# Reading the Y8 Face of a RelE-Family Toxin Through a Nanobody's Loops

A tyrosine on a strand gives this target its most distinctive feature: a broad aromatic ring that also carries a polar hydroxyl, set among small hydrophobic residues. The protein is a bacterial type II toxin-antitoxin system mRNA interferase toxin of the RelE/StbE family, whose members stop translation by cutting messenger RNA. The binder is a nanobody, a single antibody domain that reaches its target mainly through three loops, CDR1, CDR2 and CDR3.

Target sequence: MDKPCEVYASKRFERQLNKLPRYIQSSIQAWVASVEEEGVRKVRLLKGYHDEPLRGKRRGERSVRLSRAYRLFYTEDEHESFLIIRILEVNKHDY

Starting nanobody sequence: DVQLQASGGGSVQAGGSLRLSCVASQNISNFQSLGWYRQVPGSQRERVALIWVILKIYAGSVEGRFTISRDNAKNSIYLQMNNLKPEDSAVYYCRATDGRDYWGQGTQVTVSS

Predicted starting complex, target first:
């Protein structure tokens, strides 16, 4: 049974969002809208996002490519009625 | 306990405009998501527009025609609906969430051709 997804922001991510470049804010908006409409598991199949599980110290987290330089980090937590998607942060990736 | 009261629905001809209001009983500045959903009898509620953190997100069917806004001083959110179509007819519900869901009672919008 597919559960609806609901996306939440950590306090850290909330502080970051307004400071990000506008095109990154737009990318986040598109990703969030798609996750809530279609579900994270379907959005994860889209090649452009390069959604990958993380290893080591960040095990249990996943990353999504927003641009060449920016990645969004999130967790998925399953509840009785829905999936909780919590955005932890956005980082600018060094080359 | 947060109470939401939606208002501003009514009947209008296609091409017309309506403005919905939703007043919260408490400060809304801390909610991560504030928005409007709609429901036609026999269907699930669908998202129309929301303010998520600082971003505005619209259903594709209303983009360019509807505008969501907030007024923190009045603890209110609004939905300006322009160029209304018969397919926009529904009961509109406001919603606020910070991990817990709060729903307003609905307000009916009826668009006649």
């Amino acid at each position: 049974m597919d559960k609806p997804c609901e996306v939440y922001a950590s306090k850290r991510f909330e502080r970051q969002l307004n400071k990000l470049p506008r095109y990154i804010q737009s990318s986040i908006q598109a990703w969030v809208a798609s996750v809530e409409e279609e579900g994270v598991r379907k959005v994860r199949l889209l090649k452009g996002y390069h959604d990958e599980p993380l290893r080591g110290k960040r095990r249990g987290e996943r990353s999504v490519r927003l641009s060449r330089a920016y990645r969004l980090f999130y967790t998925e937590d399953e509840h009785e009625s829905f999936l909780i998607i919590r955005i932890l942060e956005v980082n600018k990736h060094d080359y | 306990d947060v109470q939401l009261q939606a208002s501003g629905g009514g009947s209008v001809q296609a091409g017309g405009s309506l403005r919905l209001s939703c007043v919260a009983s408490q400060n809304i500045s801390n909610f991560q998501s504030l928005g409007w959903y709609r429901q036609v009898p026999g269907s699930q509620r669908e998202r129309v527009a929301l303010i998520w953190v600082i971003l505005k997100i619209y259903a594709g069917s209303v983009e360019g025609r509807f505008t969501i806004s907030r007024d923190n001083a009045k603890n209110s959110i609004y939905l300006q609906m322009n160029n209304l179509k018969p397919e926009d007819s529904a009961v509109y519900y406001c919603r606020a969430t910070d991990g817990r869901d709060y729903w307003g009672q609905g307000t009916q919008v009826t668009v006649s051709s």

Both chains are numbered sequentially from the first residue shown, so the nanobody's numbers are not standard antibody numbers. The tyrosine is the target's Y8, flanked on its strand by E6, V7 and A9, with I84 and I87 on other strand segments. Helical residues make up the rest of the site: F13, E14, L17, Q29, V32 and A33 among them, with E36 and E37 adding negative charge. A binder here meets greasy patches edged by acids.

Structures and outcomes alike are computed: each effect comes from comparing a prediction model's interface scores, and no binding is measured. The starting complex has no reliably predicted arrangement, so its contacts cannot be described.

## CDR1 and CDR2 beside the strand

The first candidate carries two substitutions, Q32N in CDR1 and L50I at the start of CDR2. What Q32 and L50 touch beforehand is unknown. The candidate is superior by the score and becomes the parent sequence. In its model, N32 hydrogen-bonds through its side chain to the backbone of the target's V7 and A9 and lies against Y8, while I50 only grazes E36. N32 has the more substantial contacts, but the two changes arrive together and the gain cannot be assigned to either.

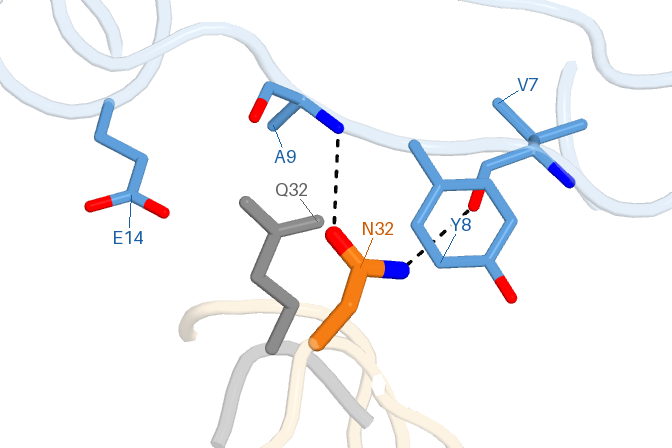
Close-up of Q32N with target residues V7, Y8, A9 and E14, the old side chain in gray, the new one in orange and the target in blue. In every panel, a dashed line is a polar contact in that particular model; some don't hold up in repeat predictions, and the text doesn't count them.

The next candidate pairs N32D with L55V. In the parent sequence N32 makes the strand contacts just described, and L55, in CDR2, rests on the target's L17 and Q29. By the score the pair is far inferior, and the parent sequence stands. Neither new residue has a dependable placement. Aspartate brings a negative charge to an acidic neighborhood and valine is smaller than leucine, so either could plausibly hurt; the pair does not say which does.

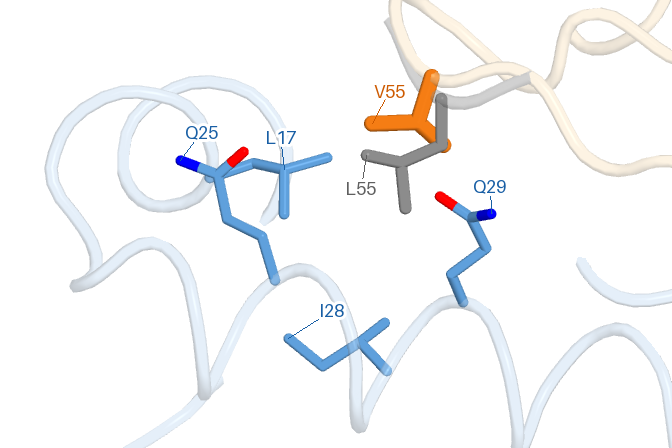
Close-up of L55V, laid onto the earlier design's pose, with target residues L17, Q25, I28 and Q29.

N32I tests CDR1 alone, replacing the asparagine that bonds to the backbone of V7 and A9 and touches Y8. This candidate, too, is far inferior by the score, and the parent sequence is kept. The model no longer places I32 with confidence. The likely reason is polarity: an isoleucine side chain cannot form the hydrogen bonds that asparagine supplies.

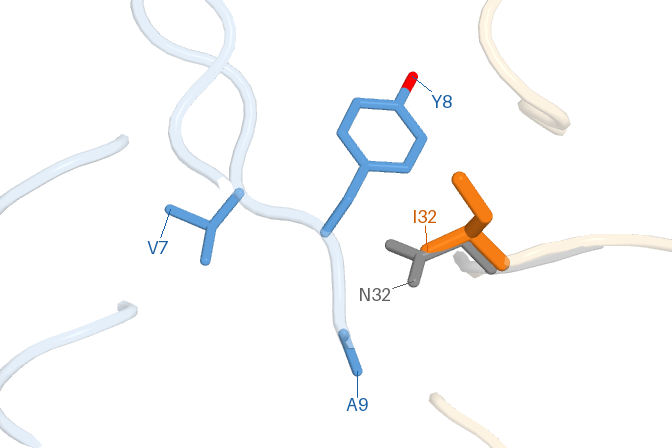
Close-up of N32I, laid onto the earlier design's pose, with target residues V7, Y8 and A9.

W52Y exchanges one aromatic for another in CDR2. W52 spreads over the target's V7, A9, F13, V32 and I87, and its side chain hydrogen-bonds to the backbone of V7. The score puts the tyrosine version far below the parent sequence, which is retained. Y52 has no trustworthy position in the model. Tyrosine is aromatic and polar too, but smaller, and it probably cannot cover so wide a hydrophobic surface.

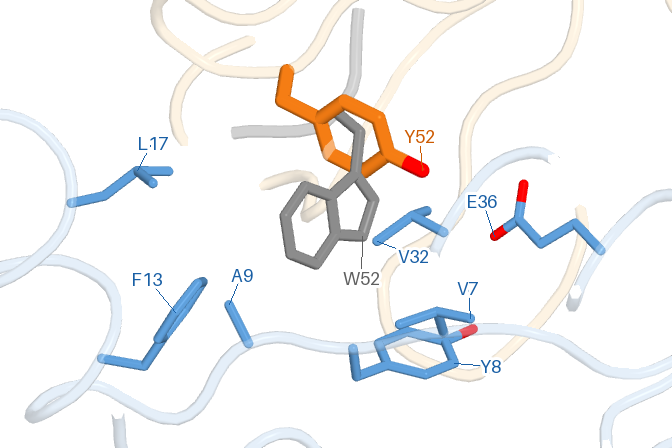
Close-up of W52Y, laid onto the earlier design's pose, with target residues V7, Y8, A9, F13, L17, V32 and E36.

## The loop edges around Q29 and Y8

Another double candidate combines N30S in CDR1 with K56I in CDR2. N30 has no lasting contact with the target; K56 hydrogen-bonds to Q29 through its own backbone. The result is inferior by the score, so the parent sequence remains. Yet S30 is as uninvolved as N30, I56 keeps the backbone bond to Q29, and W52 even gains contact with Y8. The contacts do not explain the drop, and the pairing hides its source.

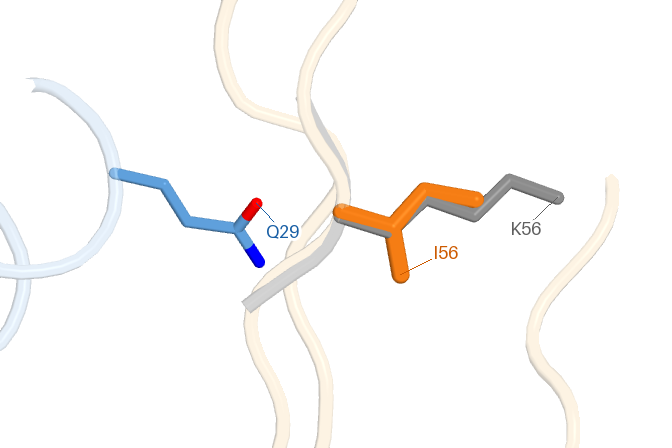
Close-up of K56I with target residue Q29.

S33N enlarges a CDR1 side chain that has no steady contact with the target. Despite that quiet starting point, the candidate is far inferior by the score and is not carried forward. N33 cannot be placed confidently. Asparagine is bulkier than serine, and the extra size may disturb the loop or its neighbors, though the model gives no contact that proves it.

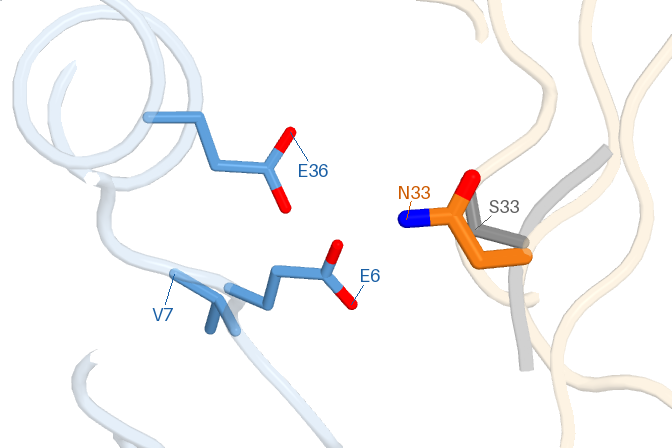
Close-up of S33N with target residues E6, V7 and E36.

L55I and D98N come next, as a pair. L55 sits on the target's L17 and Q29, while D98, in CDR3, makes only slight contact with Y8. Set against the parent sequence, the pair is far inferior by the score, and the parent is unchanged. Both new residues lack a reliable placement. Isoleucine has the same number of carbons as leucine but a different branching, which may fit L17 less well; D98N could equally contribute.

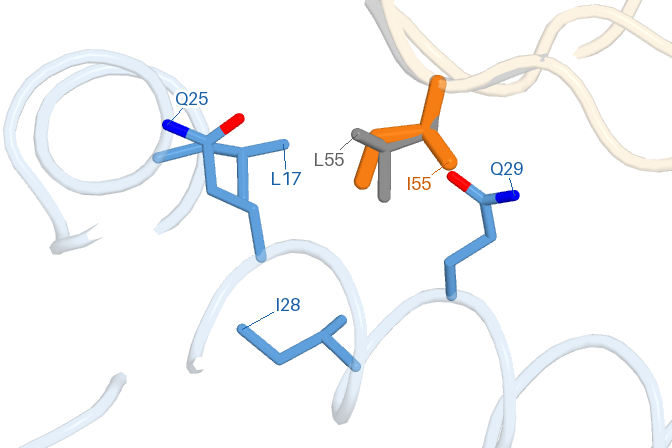
Close-up of L55I, laid onto the earlier design's pose, with target residues L17, Q25, I28 and Q29.

K56H returns to CDR2's edge, where K56 holds Q29 by a backbone hydrogen bond. Histidine proves inferior by the score, and lysine stays in the parent sequence. H56 merely brushes Q29 and the backbone bond is gone from the model. Losing that bond is the simplest explanation, though K56I, combined with another change, scores lower while keeping it.

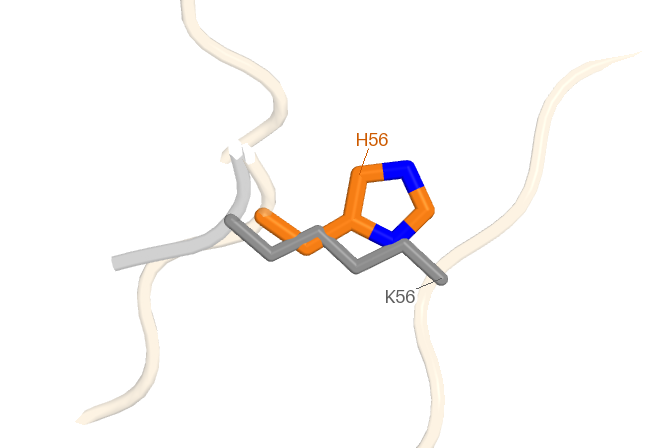
Close-up of K56H, with no target residue close enough to be drawn.

## From the L17 helix across to CDR3

V53L adds a little bulk in CDR2, where V53 lies against the target's E14 and L17. The candidate is far inferior by the score, and valine is retained. L53 has no confident position. Since leucine is just as hydrophobic in character, the probable problem is size: the space beside L17 may not admit the longer side chain.

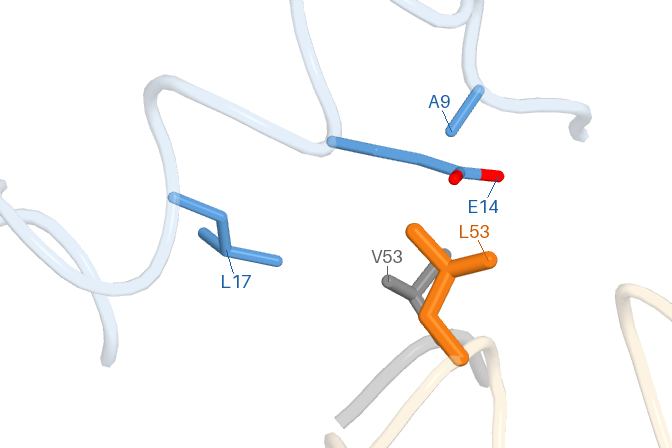
Close-up of V53L, laid onto the earlier design's pose, with target residues A9, E14 and L17.

In CDR3, T97S trims a residue that hydrogen-bonds to the target's Y8. Serine is inferior by the score, and the parent sequence keeps its threonine. S97 is not placed reliably. It still has a hydroxyl, so the loss more likely reflects the missing methyl group, which leaves less surface to offer Y8.

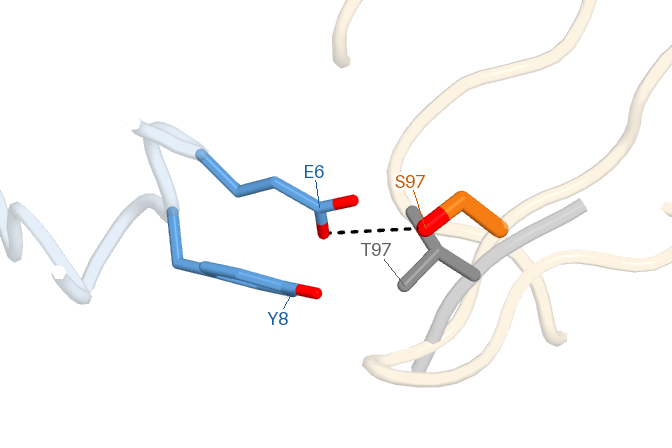
Close-up of T97S with target residues E6 and Y8.

K56P puts proline where K56 bonds to Q29 through its backbone. Here the candidate is far superior by the score and becomes the new parent sequence. P56 preserves the backbone hydrogen bond, W52 gains contact with the target's I28, and I57 gives up its contact with Q29. Proline restricts backbone movement, so it may hold this edge of the loop ready for Q29, an advantage that lysine, histidine and isoleucine do not offer.

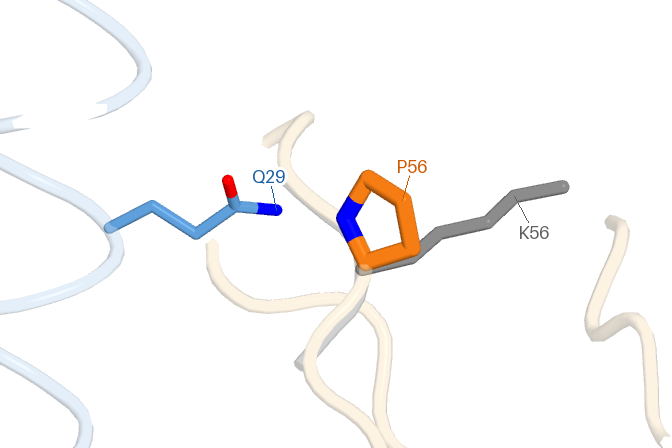
Close-up of K56P with target residue Q29.

L55Y then replaces the leucine resting on L17 and Q29 with a large aromatic. By the score the candidate falls far below the parent sequence, which is kept. Y55 has no confident placement. Tyrosine is bulkier than leucine and carries a hydroxyl, and it probably does not fit a spot that leucine fills.

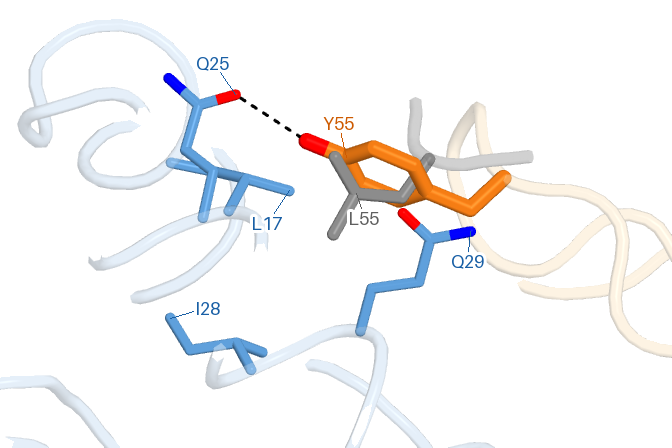
Close-up of L55Y with target residues L17, Q25, I28 and Q29.

T97W makes a much larger change at the CDR3 position that hydrogen-bonds to Y8. The tryptophan candidate is superior by the score and replaces the parent sequence. W97 now lies against both E6 and Y8, and the binder's D101 is no longer close to E6, an acid it would repel. A broad aromatic side chain offers Y8 far more surface than threonine does, which is the likely source of the gain.

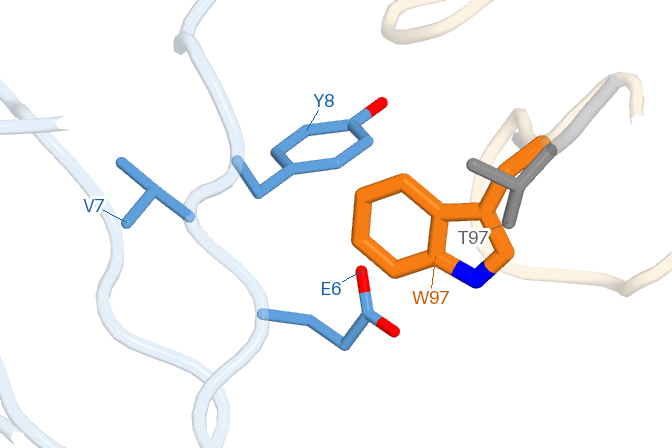
Close-up of T97W with target residues E6, V7 and Y8.

## The V32 patch, the L17 contact and E6

I57E and R95S together alter two distant contacts. I57, in CDR2, covers the target's V32 and A33; R95, in CDR3, forms a salt bridge with E6. The pair is far inferior by the score, and the parent sequence is unaltered. Neither E57 nor S95 is placed with confidence. Glutamate puts charge on a hydrophobic patch, and serine cannot replace arginine's positive charge. Both are reasonable causes, and the pair does not separate them.

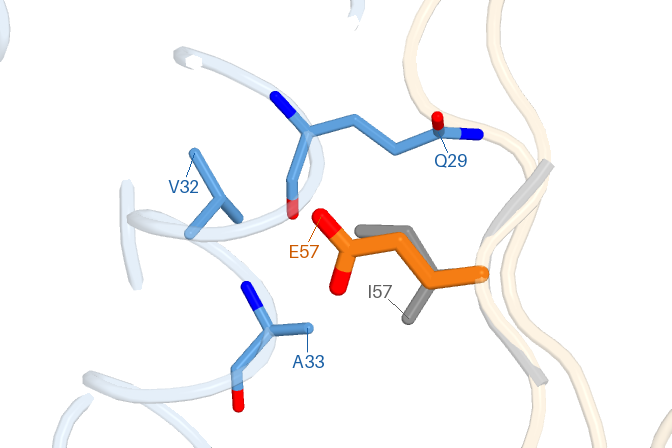
Close-up of I57E, laid onto the earlier design's pose, with target residues Q29, V32 and A33.

V53G strips the side chain from the CDR2 residue that touches L17. It is far inferior by the score, and V53 survives again. The model finds no dependable position for G53. Glycine has no side chain to offer L17, and it also loosens the backbone. Taken with V53L, this suggests that the position tolerates neither more bulk nor its absence.

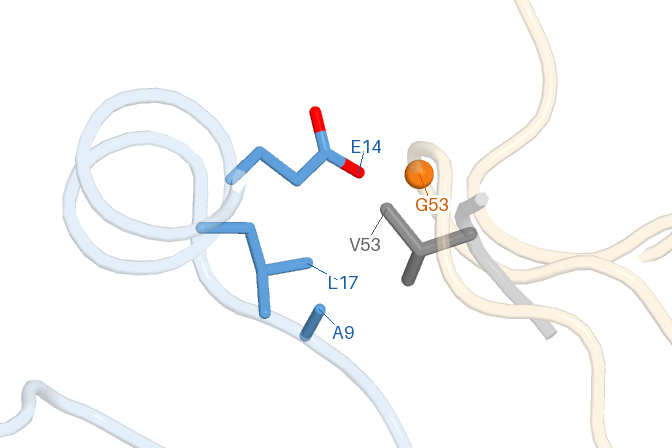
Close-up of V53G with target residues A9, E14 and L17.

N32G and G99I change CDR1 and CDR3 at once. N32 bonds to the backbone of V7 and A9 and touches Y8; G99 has only a slight contact with Y8. Again the score places the candidate far below the parent sequence, which is retained. G32 only grazes E14, I99 finds no steady partner, and W97 loses its contact with E6. Glycine cannot make the asparagine's side-chain hydrogen bonds, a likely part of the loss, but the contribution of G99I stays unknown.

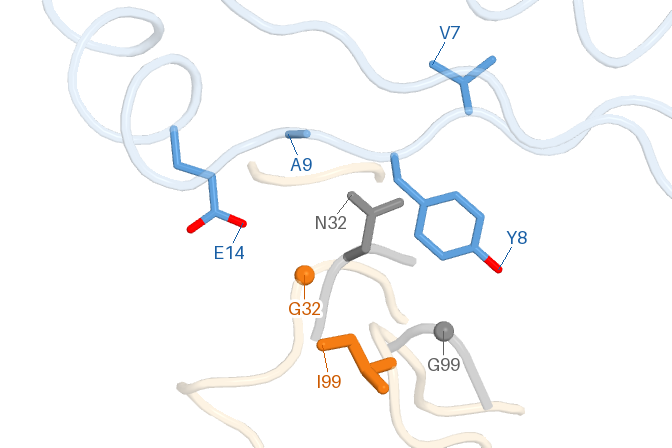
Close-up of N32G and G99I with target residues V7, Y8, A9 and E14.

## CDR3 over the tyrosine, CDR2 over the helix

G99V and D101S both fall in CDR3. G99 makes slight contact with Y8, and D101 has no steady contact. This pair is superior by the score and becomes the parent sequence. V99 hydrogen-bonds to Y8 through its backbone and rests on Y8 and I84, and W52 also gains contact with Y8. In exchange, N32 loses its bond to V7 and W97 its contact with E6. S101 remains without a steady contact. Valine's added hydrophobic surface suits this area, but removing D101's negative charge could help as well, so the credit stays shared.

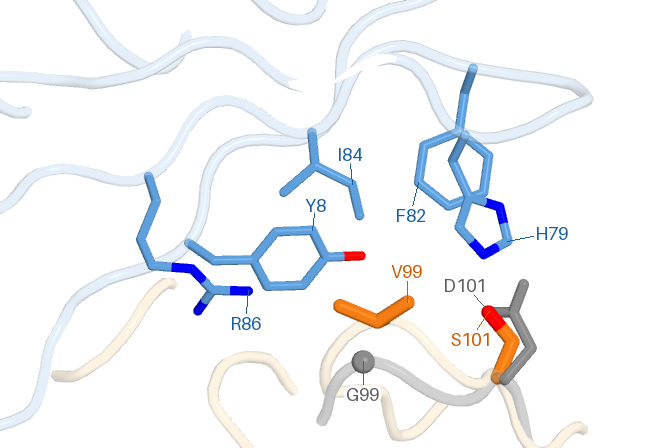
Close-up of G99V and D101S with target residues Y8, H79, F82, I84 and R86.

L55Y comes up again, now in the changed parent sequence, where L55 still rests on L17 and Q29. Once more the tyrosine is far inferior by the score, and leucine is kept. This time Y55 is placed: it touches L17, Q25 and Q29 and hydrogen-bonds to Q25. N32 regains its bond to V7 and R47 reaches E36, while W52 loses Y8 and I54 loses N18. The local contacts look richer, so they do not explain the result; tyrosine's bulk may cost more at neighboring positions than it earns.

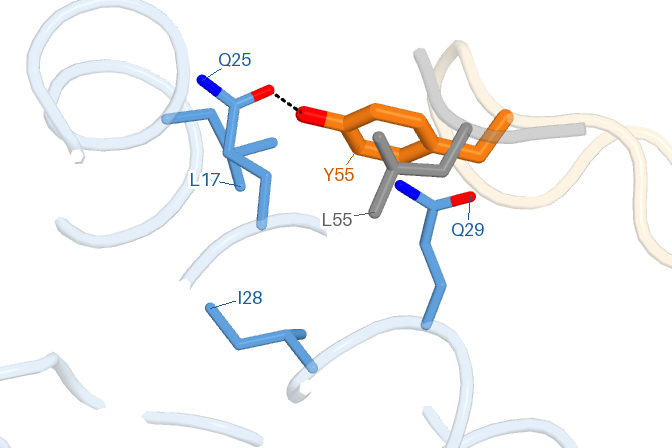
Close-up of L55Y with target residues L17, Q25, I28 and Q29.

The last candidate combines W97S and V99G, reducing both CDR3 residues that face Y8. W97 lies against the ring, while V99 bonds to Y8 through its backbone and touches Y8 and I84. The outcome is far inferior by the score, and the parent sequence stands. S97 hydrogen-bonds to Y8, G99 makes only slight contact, N32 recovers its bond to V7, and W52 loses Y8. The polar contacts do not appear to make up for the lost hydrophobic surface, although the pair leaves each residue's share open.

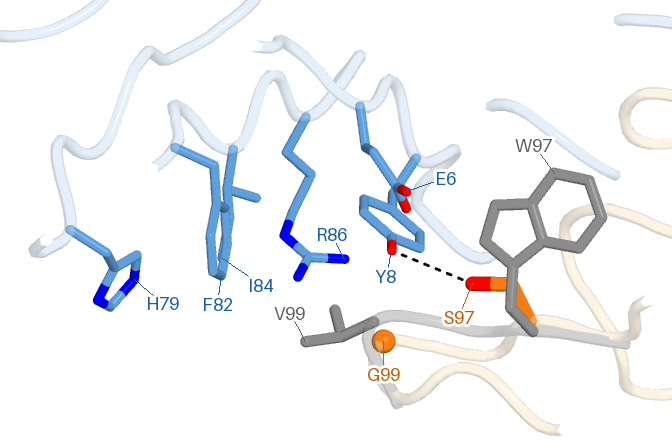
Close-up of V99G and W97S with target residues E6, Y8, H79, F82, I84 and R86.

The overall best is therefore the candidate that introduces G99V and D101S, carrying N32, I50, P56 and W97 from earlier rounds. It is far superior to the starting nanobody by the score, and its interface is predicted with confidence.

Final nanobody sequence: DVQLQASGGGSVQAGGSLRLSCVASQNISNFNSLGWYRQVPGSQRERVAIIWVILPIYAGSVEGRFTISRDNAKNSIYLQMNNLKPEDSAVYYCRAWDVRSYWGQGTQVTVSS

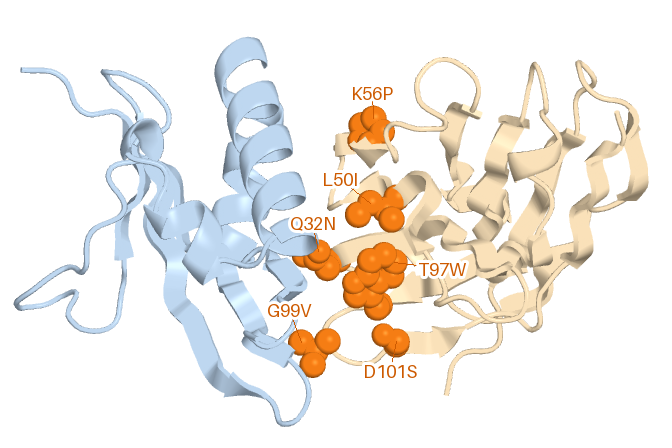
The whole final complex, with the target in pale blue, the binder in pale orange, and the side chains that differ from the start as orange spheres.

## What this target wants from a binder

The predictions favor surrounding Y8 with complementary side chains. Position 97 favors a broad aromatic: tryptophan outscores threonine, which outscores serine. Position 32 favors asparagine, whose side chain bonds to the strand backbone at A9 in the final model; isoleucine alone fails by the score, and aspartate and glycine fail in pairs. Valine at 99 looks useful against Y8 and I84, but it is only ever tested alongside other changes.

In CDR2, W52 is the broad hydrophobic anchor, and even tyrosine is a poor substitute. Position 53 favors valine over both leucine and glycine. Position 55 favors leucine over tyrosine in two different parent sequences, while valine and isoleucine are tested only in pairs. At 56, proline is the preferred way to present the backbone to Q29.

I57 over V32 and A33, and R95 opposite E6, look worth keeping, though they are tested only together. R47's salt bridge with E36 and I54's contact with L17 and N18 appear in the final model but are never tested by substitution.

What the predictions advise against is extra bulk at 33, 53 and 55, and loss of side-chain surface at 53 and 97. Negative charge near E6, E14 or E36 also deserves caution on chemical grounds, although no single substitution isolates its effect here.